Side-chain edits in a minibinder against a CoA-binding domain-containing protein

The target is a CoA-binding domain-containing protein from Bacteroidota.

Target sequence, possibly a single domain of the protein: MKKTLVLGATDNPSRFAYKAIHRLQQHGHDVVPVGIRKGEVGGQPIITDKEQKIEGVDTVTLYVGPQNQPTWYDYILSVKPKRIIFNPGTENRELEQMAEDAGIETMHHCTLVMLASSTY

Starting sequence of the 66-residue minibinder: DYFDDFIKGFAKEFGVSEKLIKNNYDKLRRFFESVLKDLKHNGSSEKRMLRILKLSILMYVQELLQ

All structures and changes in binding described here are computed predictions, not measurements.

The first variant changes histidine 41 to lysine in the binder's second helix and ranks far better than the starting design. His41 has no lasting contact with the target, whereas Lys41 just reaches target Glu105. A long, positive side chain plausibly suits this acidic neighbor, although contacts also shift elsewhere along the helix. This variant becomes the reference, the best design so far, on which further edits are made and against which they are judged.

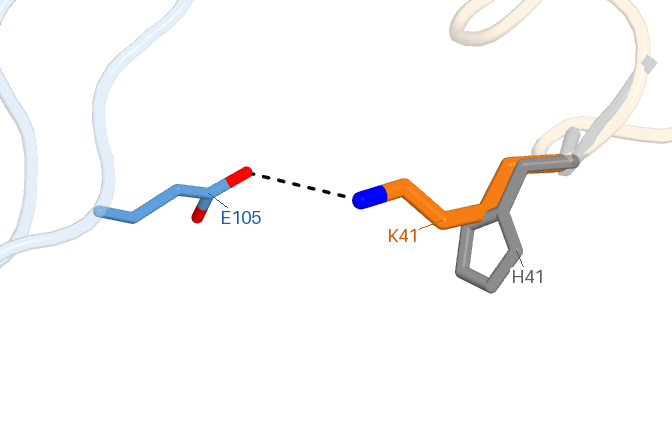
Histidine 41 to lysine near target Glu105, with the earlier binder laid onto the new pose, the old side chain gray, the new one orange and the target blue. Each close-up shows one of several predicted models, with close polar atoms joined by dashes; only those that persist from model to model count as bonds in the text.

Changing valine 35 to serine, also in the binder's second helix, is expected to give a much weaker binder. Val35 rests against target His109, while the serine variant cannot be placed on the target with confidence. The loss of a nonpolar surface against the histidine ring is a likely cause.

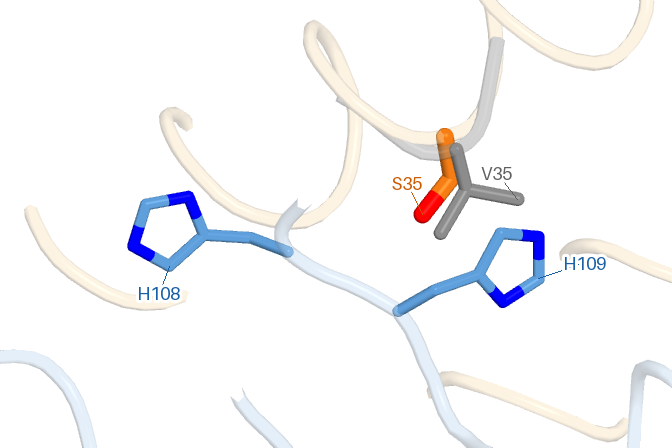
Valine 35 to serine, overlaid on the reference pose beside target His108 and His109.

The edit of binder valine 35 to threonine ranks far worse than the reference, and again the binding pose is uncertain. Threonine has nearly the shape of valine, with a hydroxyl in place of a methyl group. This suggests that the contact with target His109 depends on nonpolar character as well as size.

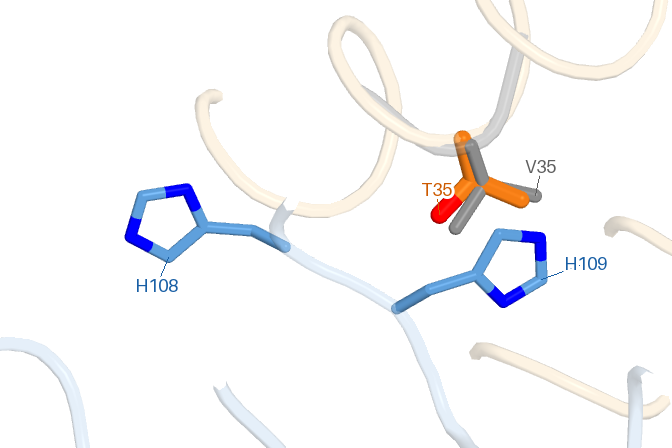
Valine 35 to threonine, overlaid on the reference pose beside target His108 and His109.

A variant taking phenylalanine 31 to tyrosine, a turn earlier on the same helix, ranks far worse. Binder Phe31 lies against target Pro88, His108 and His109. The added hydroxyl may be hard to accommodate in this design, but no reliable pose is available to show why.

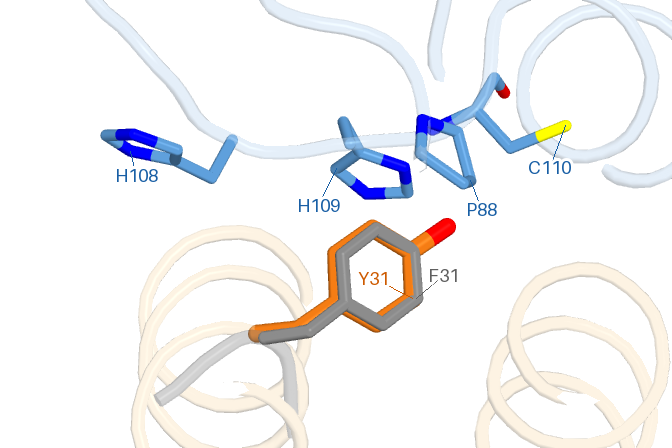
Phenylalanine 31 to tyrosine among target Pro88, His108, His109 and Cys110.

Together, aspartate 38 to phenylalanine in the binder's second helix and methionine 59 to glutamine in its third are expected to make a much weaker binder. Asp38 touches target His109, and Phe38 extends that contact to target Met107, Met114 and Thr119. Binder Met59 lies against target Phe16, Cys110 and Val113, and Gln59 loses Val113. A polar amide may suit that nonpolar patch poorly, but this variant does not separate the edits.

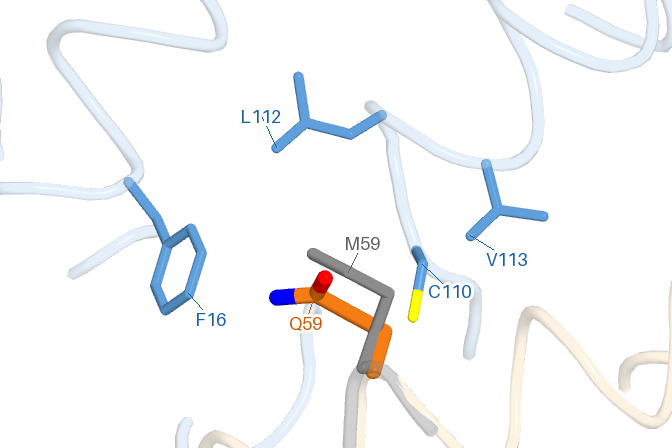
Methionine 59 to glutamine beside target Phe16, Cys110, Leu112 and Val113.

With asparagine 42 to lysine, late in its second helix, the binder ranks far better. Asn42 only grazes target Thr119, whereas Lys42 lies against it and donates a hydrogen bond to its backbone. The longer reach appears to outweigh any repulsion from the nearby positive charge of target Arg83. The reference now carries Lys41 and Lys42.

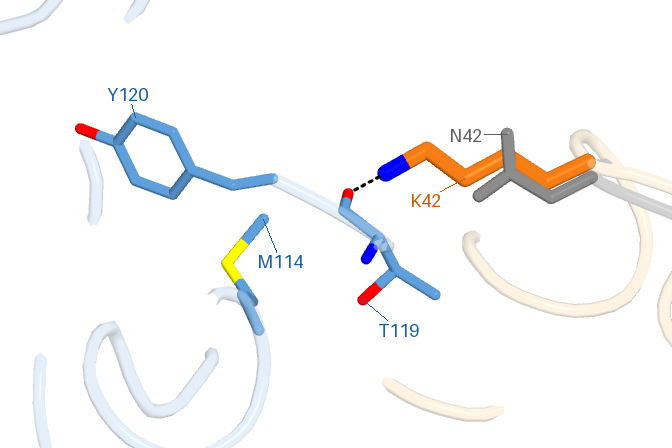
Asparagine 42 to lysine near target Met114, Thr119 and Tyr120.

Editing binder lysine 42 to serine gives a far worse ranking. The short serine loses both the backbone hydrogen bond and the packing at target Thr119. A salt bridge that binder Lys41 forms with target Glu105 in the reference also disappears, so the cost may extend beyond the edited position.

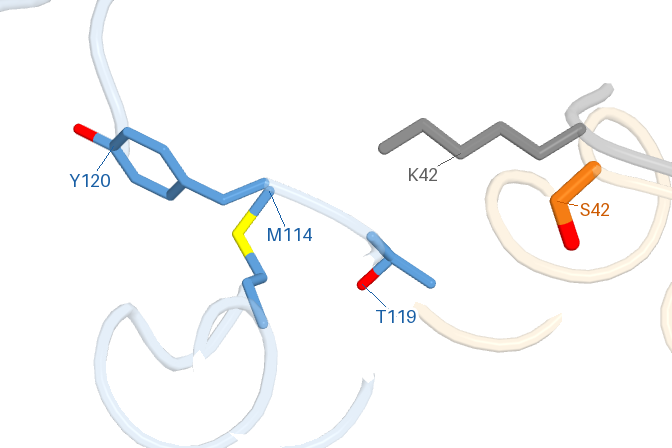
Lysine 42 to serine near target Met114, Thr119 and Tyr120.

The next variant combines glutamine 62 to isoleucine with glutamate 63 to tyrosine in the binder's third helix, and it is expected to be a stronger binder. Position 62 only brushes target Phe16 before and after. Glu63 touches target Pro88, while Tyr63 also covers target Gly89, and binder Met59 gains contact with target Val113. An aromatic ring could suit the proline and glycine surface, although neither edit is tested alone. Both pass into the reference.

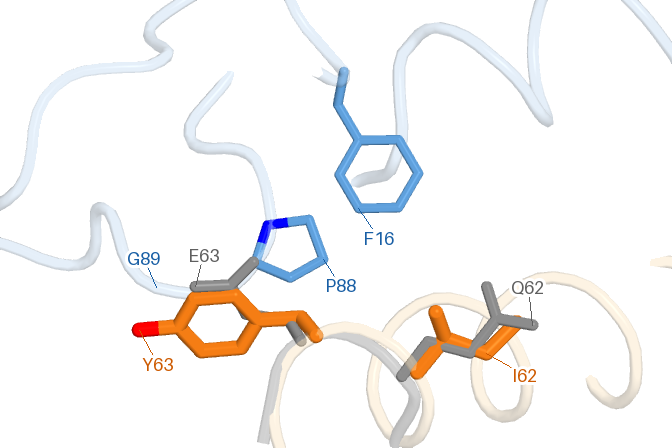
Glutamine 62 to isoleucine and glutamate 63 to tyrosine, with target Phe16, Pro88 and Gly89.

Pairing arginine 30 to lysine with phenylalanine 31 to glutamate in the binder's second helix ranks far worse. In the reference, Arg30 forms a salt bridge with target Glu96 near target Arg93, and Phe31 sits against target Pro88, His108 and His109. The variant has no dependable pose. Placing a charge where the ring sat is probably costly, but a contribution from Lys30 cannot be excluded.

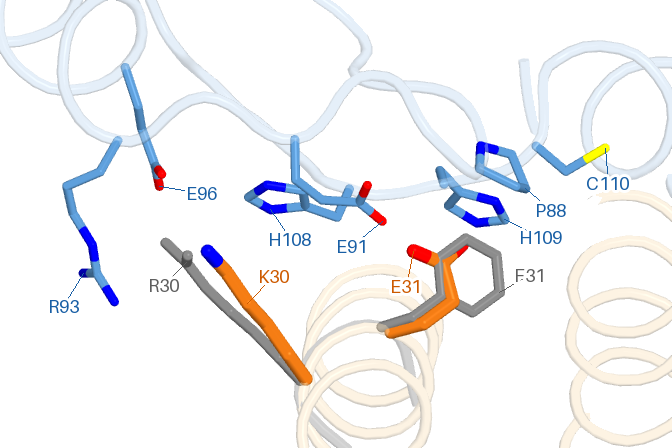
Arginine 30 to lysine and phenylalanine 31 to glutamate, overlaid on the reference pose near target Pro88, Arg93, Glu96, His108 and His109.

Aspartate 5 to asparagine in the binder's first helix, made with leucine 36 to glutamate in its second, leaves the ranking about the same. Neither position engages the target consistently before or after, which fits the result. Binder Arg30 picks up contacts with target Arg93 and His108 without evident benefit, and the edits are not kept.

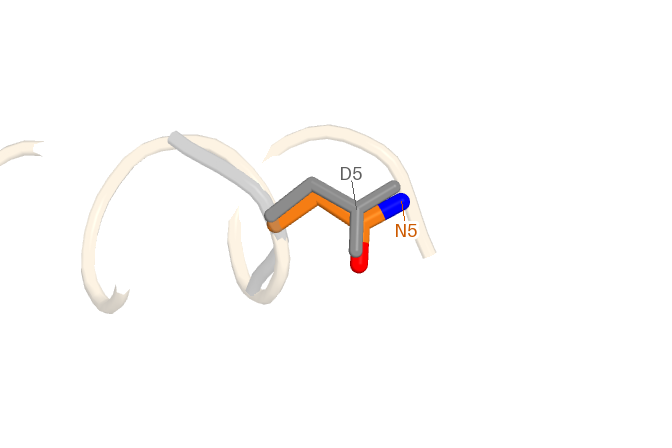
Aspartate 5 to asparagine, with no target residue near enough to be drawn.

A variant changing binder lysine 42 to glutamine is expected to bind about as well as the reference. Gln42 preserves the packing and backbone hydrogen bond at target Thr119 and removes the like charge near target Arg83. Taken with asparagine and serine, this suggests that the position needs a sufficiently long hydrogen-bond donor, charged or not. The reference keeps Lys42.

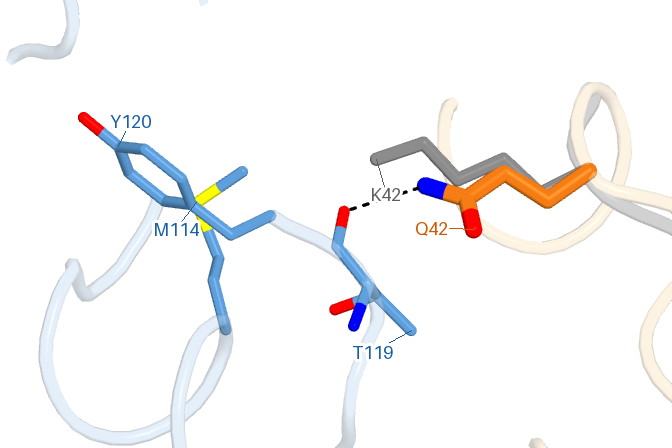
Lysine 42 to glutamine near target Met114, Thr119 and Tyr120.

After binder arginine 30 is changed to tyrosine, the ranking is essentially unchanged. The salt bridge to target Glu96 becomes a hydrogen bond, the ring leans on target His108, and the like charge beside target Arg93 is gone. These gains and losses may cancel, and Arg30 stays.

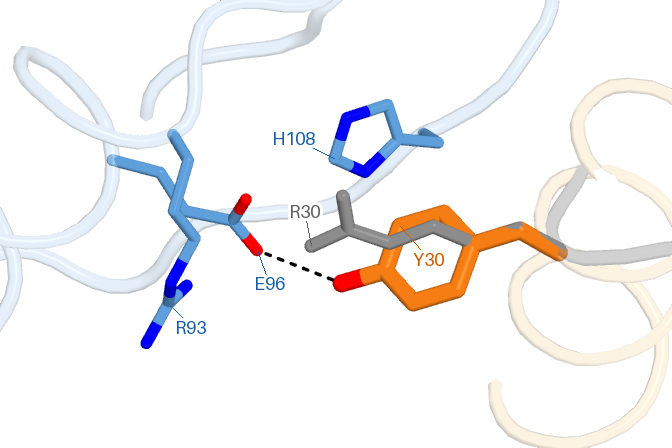
Arginine 30 to tyrosine beside target Arg93, Glu96 and His108.

Combining phenylalanine 31 to serine with isoleucine 52 to threonine, in the binder's second and third helices, is expected to yield a much weaker binder. Ser31 gives up the ring's contacts with target Pro88, His108 and His109, and Thr52 loses the contact of Ile52 with target Ser117. Binder Asp38 also parts from target His109. Lost packing is the likely cause, though the share of each edit is unknown.

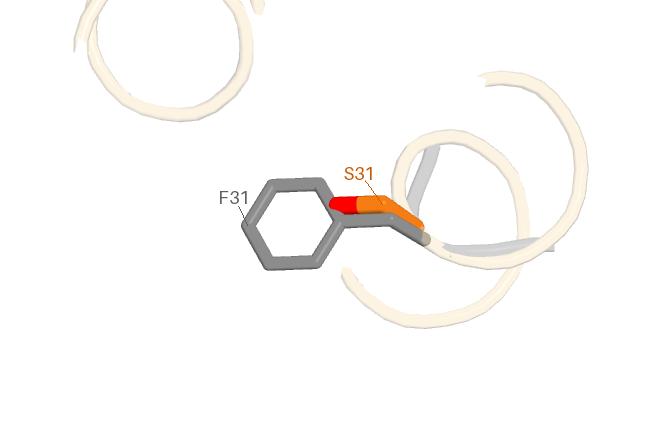
Phenylalanine 31 to serine, with the earlier binder laid onto the new pose and no target residue close enough to draw.

The edit of binder valine 35 to glutamate ranks far worse. Glu35 still touches target His109, and binder Phe31 gains target Cys110, so the contacts alone do not explain the drop. As with serine and threonine, a polar group seems unwelcome at this position.

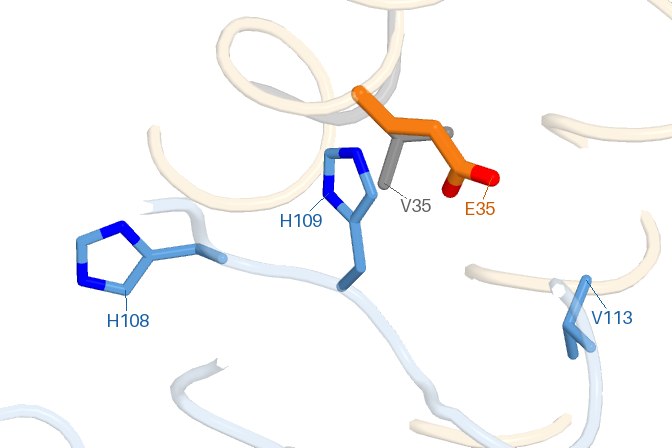
Valine 35 to glutamate near target His108, His109 and Val113.

Changing binder lysine 41 to arginine makes no appreciable difference to the ranking. Either side chain forms a salt bridge with target Glu105, which suggests that a positive charge with enough reach is what matters. Lys41 is retained.

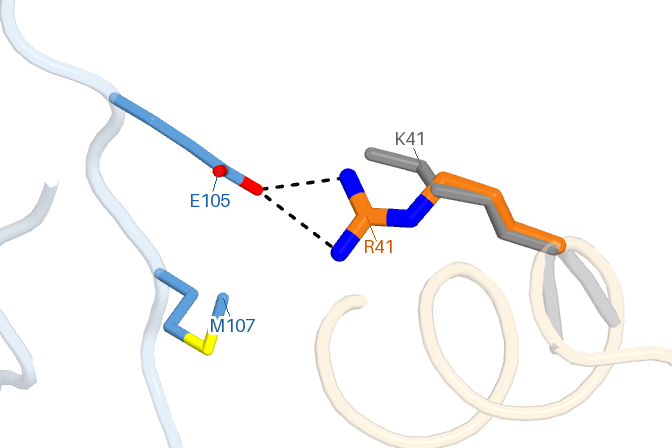
Lysine 41 to arginine beside target Glu105 and Met107.

When binder phenylalanine 31 to tyrosine is combined with tyrosine 63 to histidine, the variant ranks about level with the reference. Tyr31 keeps the contacts with target Pro88, His108 and His109, and His63 keeps those with target Pro88 and Gly89. Tyr31 alone ranks far worse in an earlier reference, so its tolerance apparently depends on the rest of the binder, which here differs at positions 62 and 63. The contacts do not reveal how, and neither edit is adopted.

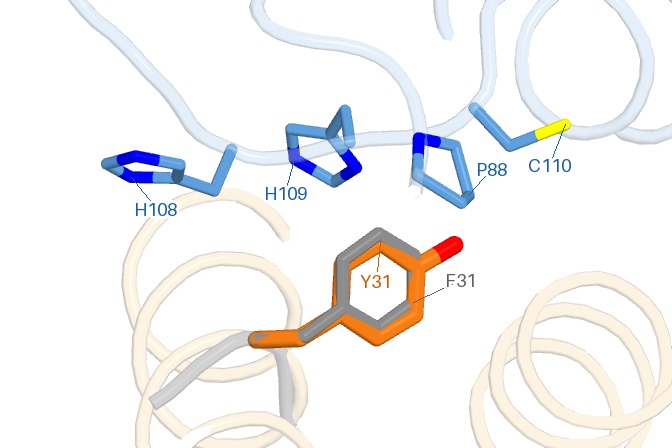
Phenylalanine 31 to tyrosine in the paired variant, with target Pro88, His108, His109 and Cys110.

Arginine 48 to serine, in the binder's third helix, leaves predicted binding much as it is. Arg48 donates a hydrogen bond to the backbone of target Ser117, while Ser48 makes no persistent contact. That bond appears to contribute little, and the reference is unchanged.

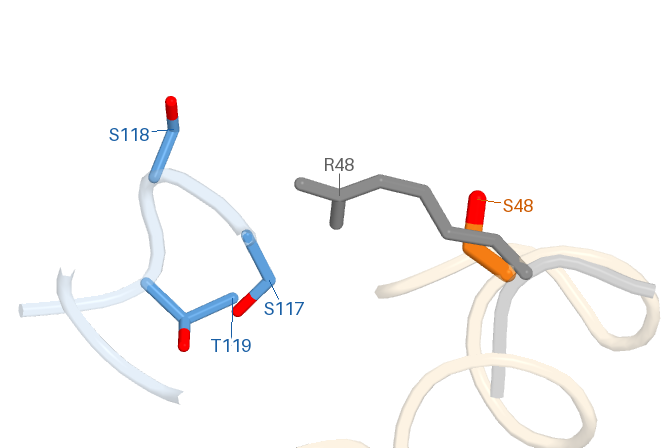
Arginine 48 to serine near target Ser117, Ser118 and Thr119.

With phenylalanine 31 to tryptophan, the binder ranks far worse. The larger ring keeps target Pro88, His108 and His109 and adds target Asn87 and Glu91. However, binder Ser34 loses its hydrogen bond to the backbone of target His108, and binder Asp38 loses contact with target His109. The extra bulk may keep the rest of the second helix from seating closely.

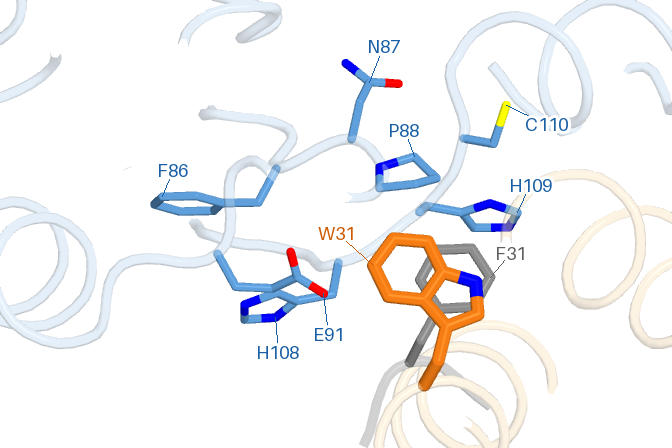
Phenylalanine 31 to tryptophan among target residues including Asn87, Pro88, Glu91, His108 and His109.

On its own, binder aspartate 38 to phenylalanine ranks about the same as the reference and is not kept. Where Asp38 touches target His109, the ring also reaches target Met107, Met114 and Thr119, yet the broader contact brings no clear gain. This points to methionine 59 to glutamine as the likely source of the earlier paired loss, although the reference has changed in between.

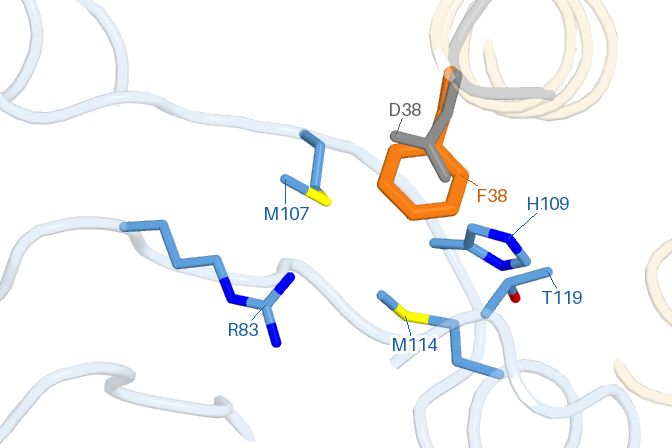
Aspartate 38 to phenylalanine near target Arg83, Met107, His109, Met114 and Thr119.

The best design overall carries histidine 41 to lysine, asparagine 42 to lysine, glutamine 62 to isoleucine and glutamate 63 to tyrosine. It ranks far better than the starting design, and its interface is predicted with confidence.

Final sequence: DYFDDFIKGFAKEFGVSEKLIKNNYDKLRRFFESVLKDLKKKGSSEKRMLRILKLSILMYVIYLLQ

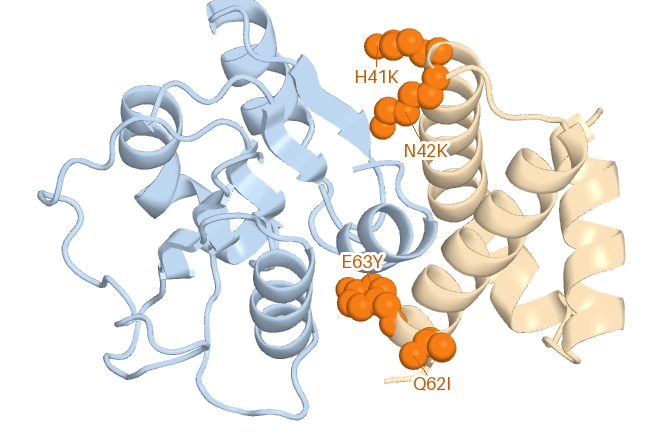
The whole final complex, with the target pale blue, the binder pale orange and the side chains that differ from the start as orange spheres.

The predictions favor a binder whose second helix presents nonpolar side chains to the region around target His108 and His109. Phenylalanine at binder position 31 and valine at 35 fill this role, with Ser34 bonding to the target backbone beside them. Further along, they favor lysine or arginine at 41, facing target Glu105, and a long donor such as lysine or glutamine at 42, reaching the backbone of target Thr119. On the third helix, they favor methionine at 59 against target Phe16, Cys110 and Val113, and a ring at 63 over target Pro88 and Gly89, though both preferences rest on paired edits. Binder Ile52, Leu55 and Tyr60 also line the interface but are not tested individually.

The predictions disfavor polar or charged residues at binder position 35, short side chains at 42, tryptophan at 31 and probably glutamine at 59. Serine and glutamate at 31 appear only in pairs that rank far worse, and tyrosine there is tolerated in just one of its two settings. Binder positions 5, 30, 36, 38 and 48 each accept a substitution with little change, and a larger contact surface does not by itself make for a stronger predicted binder.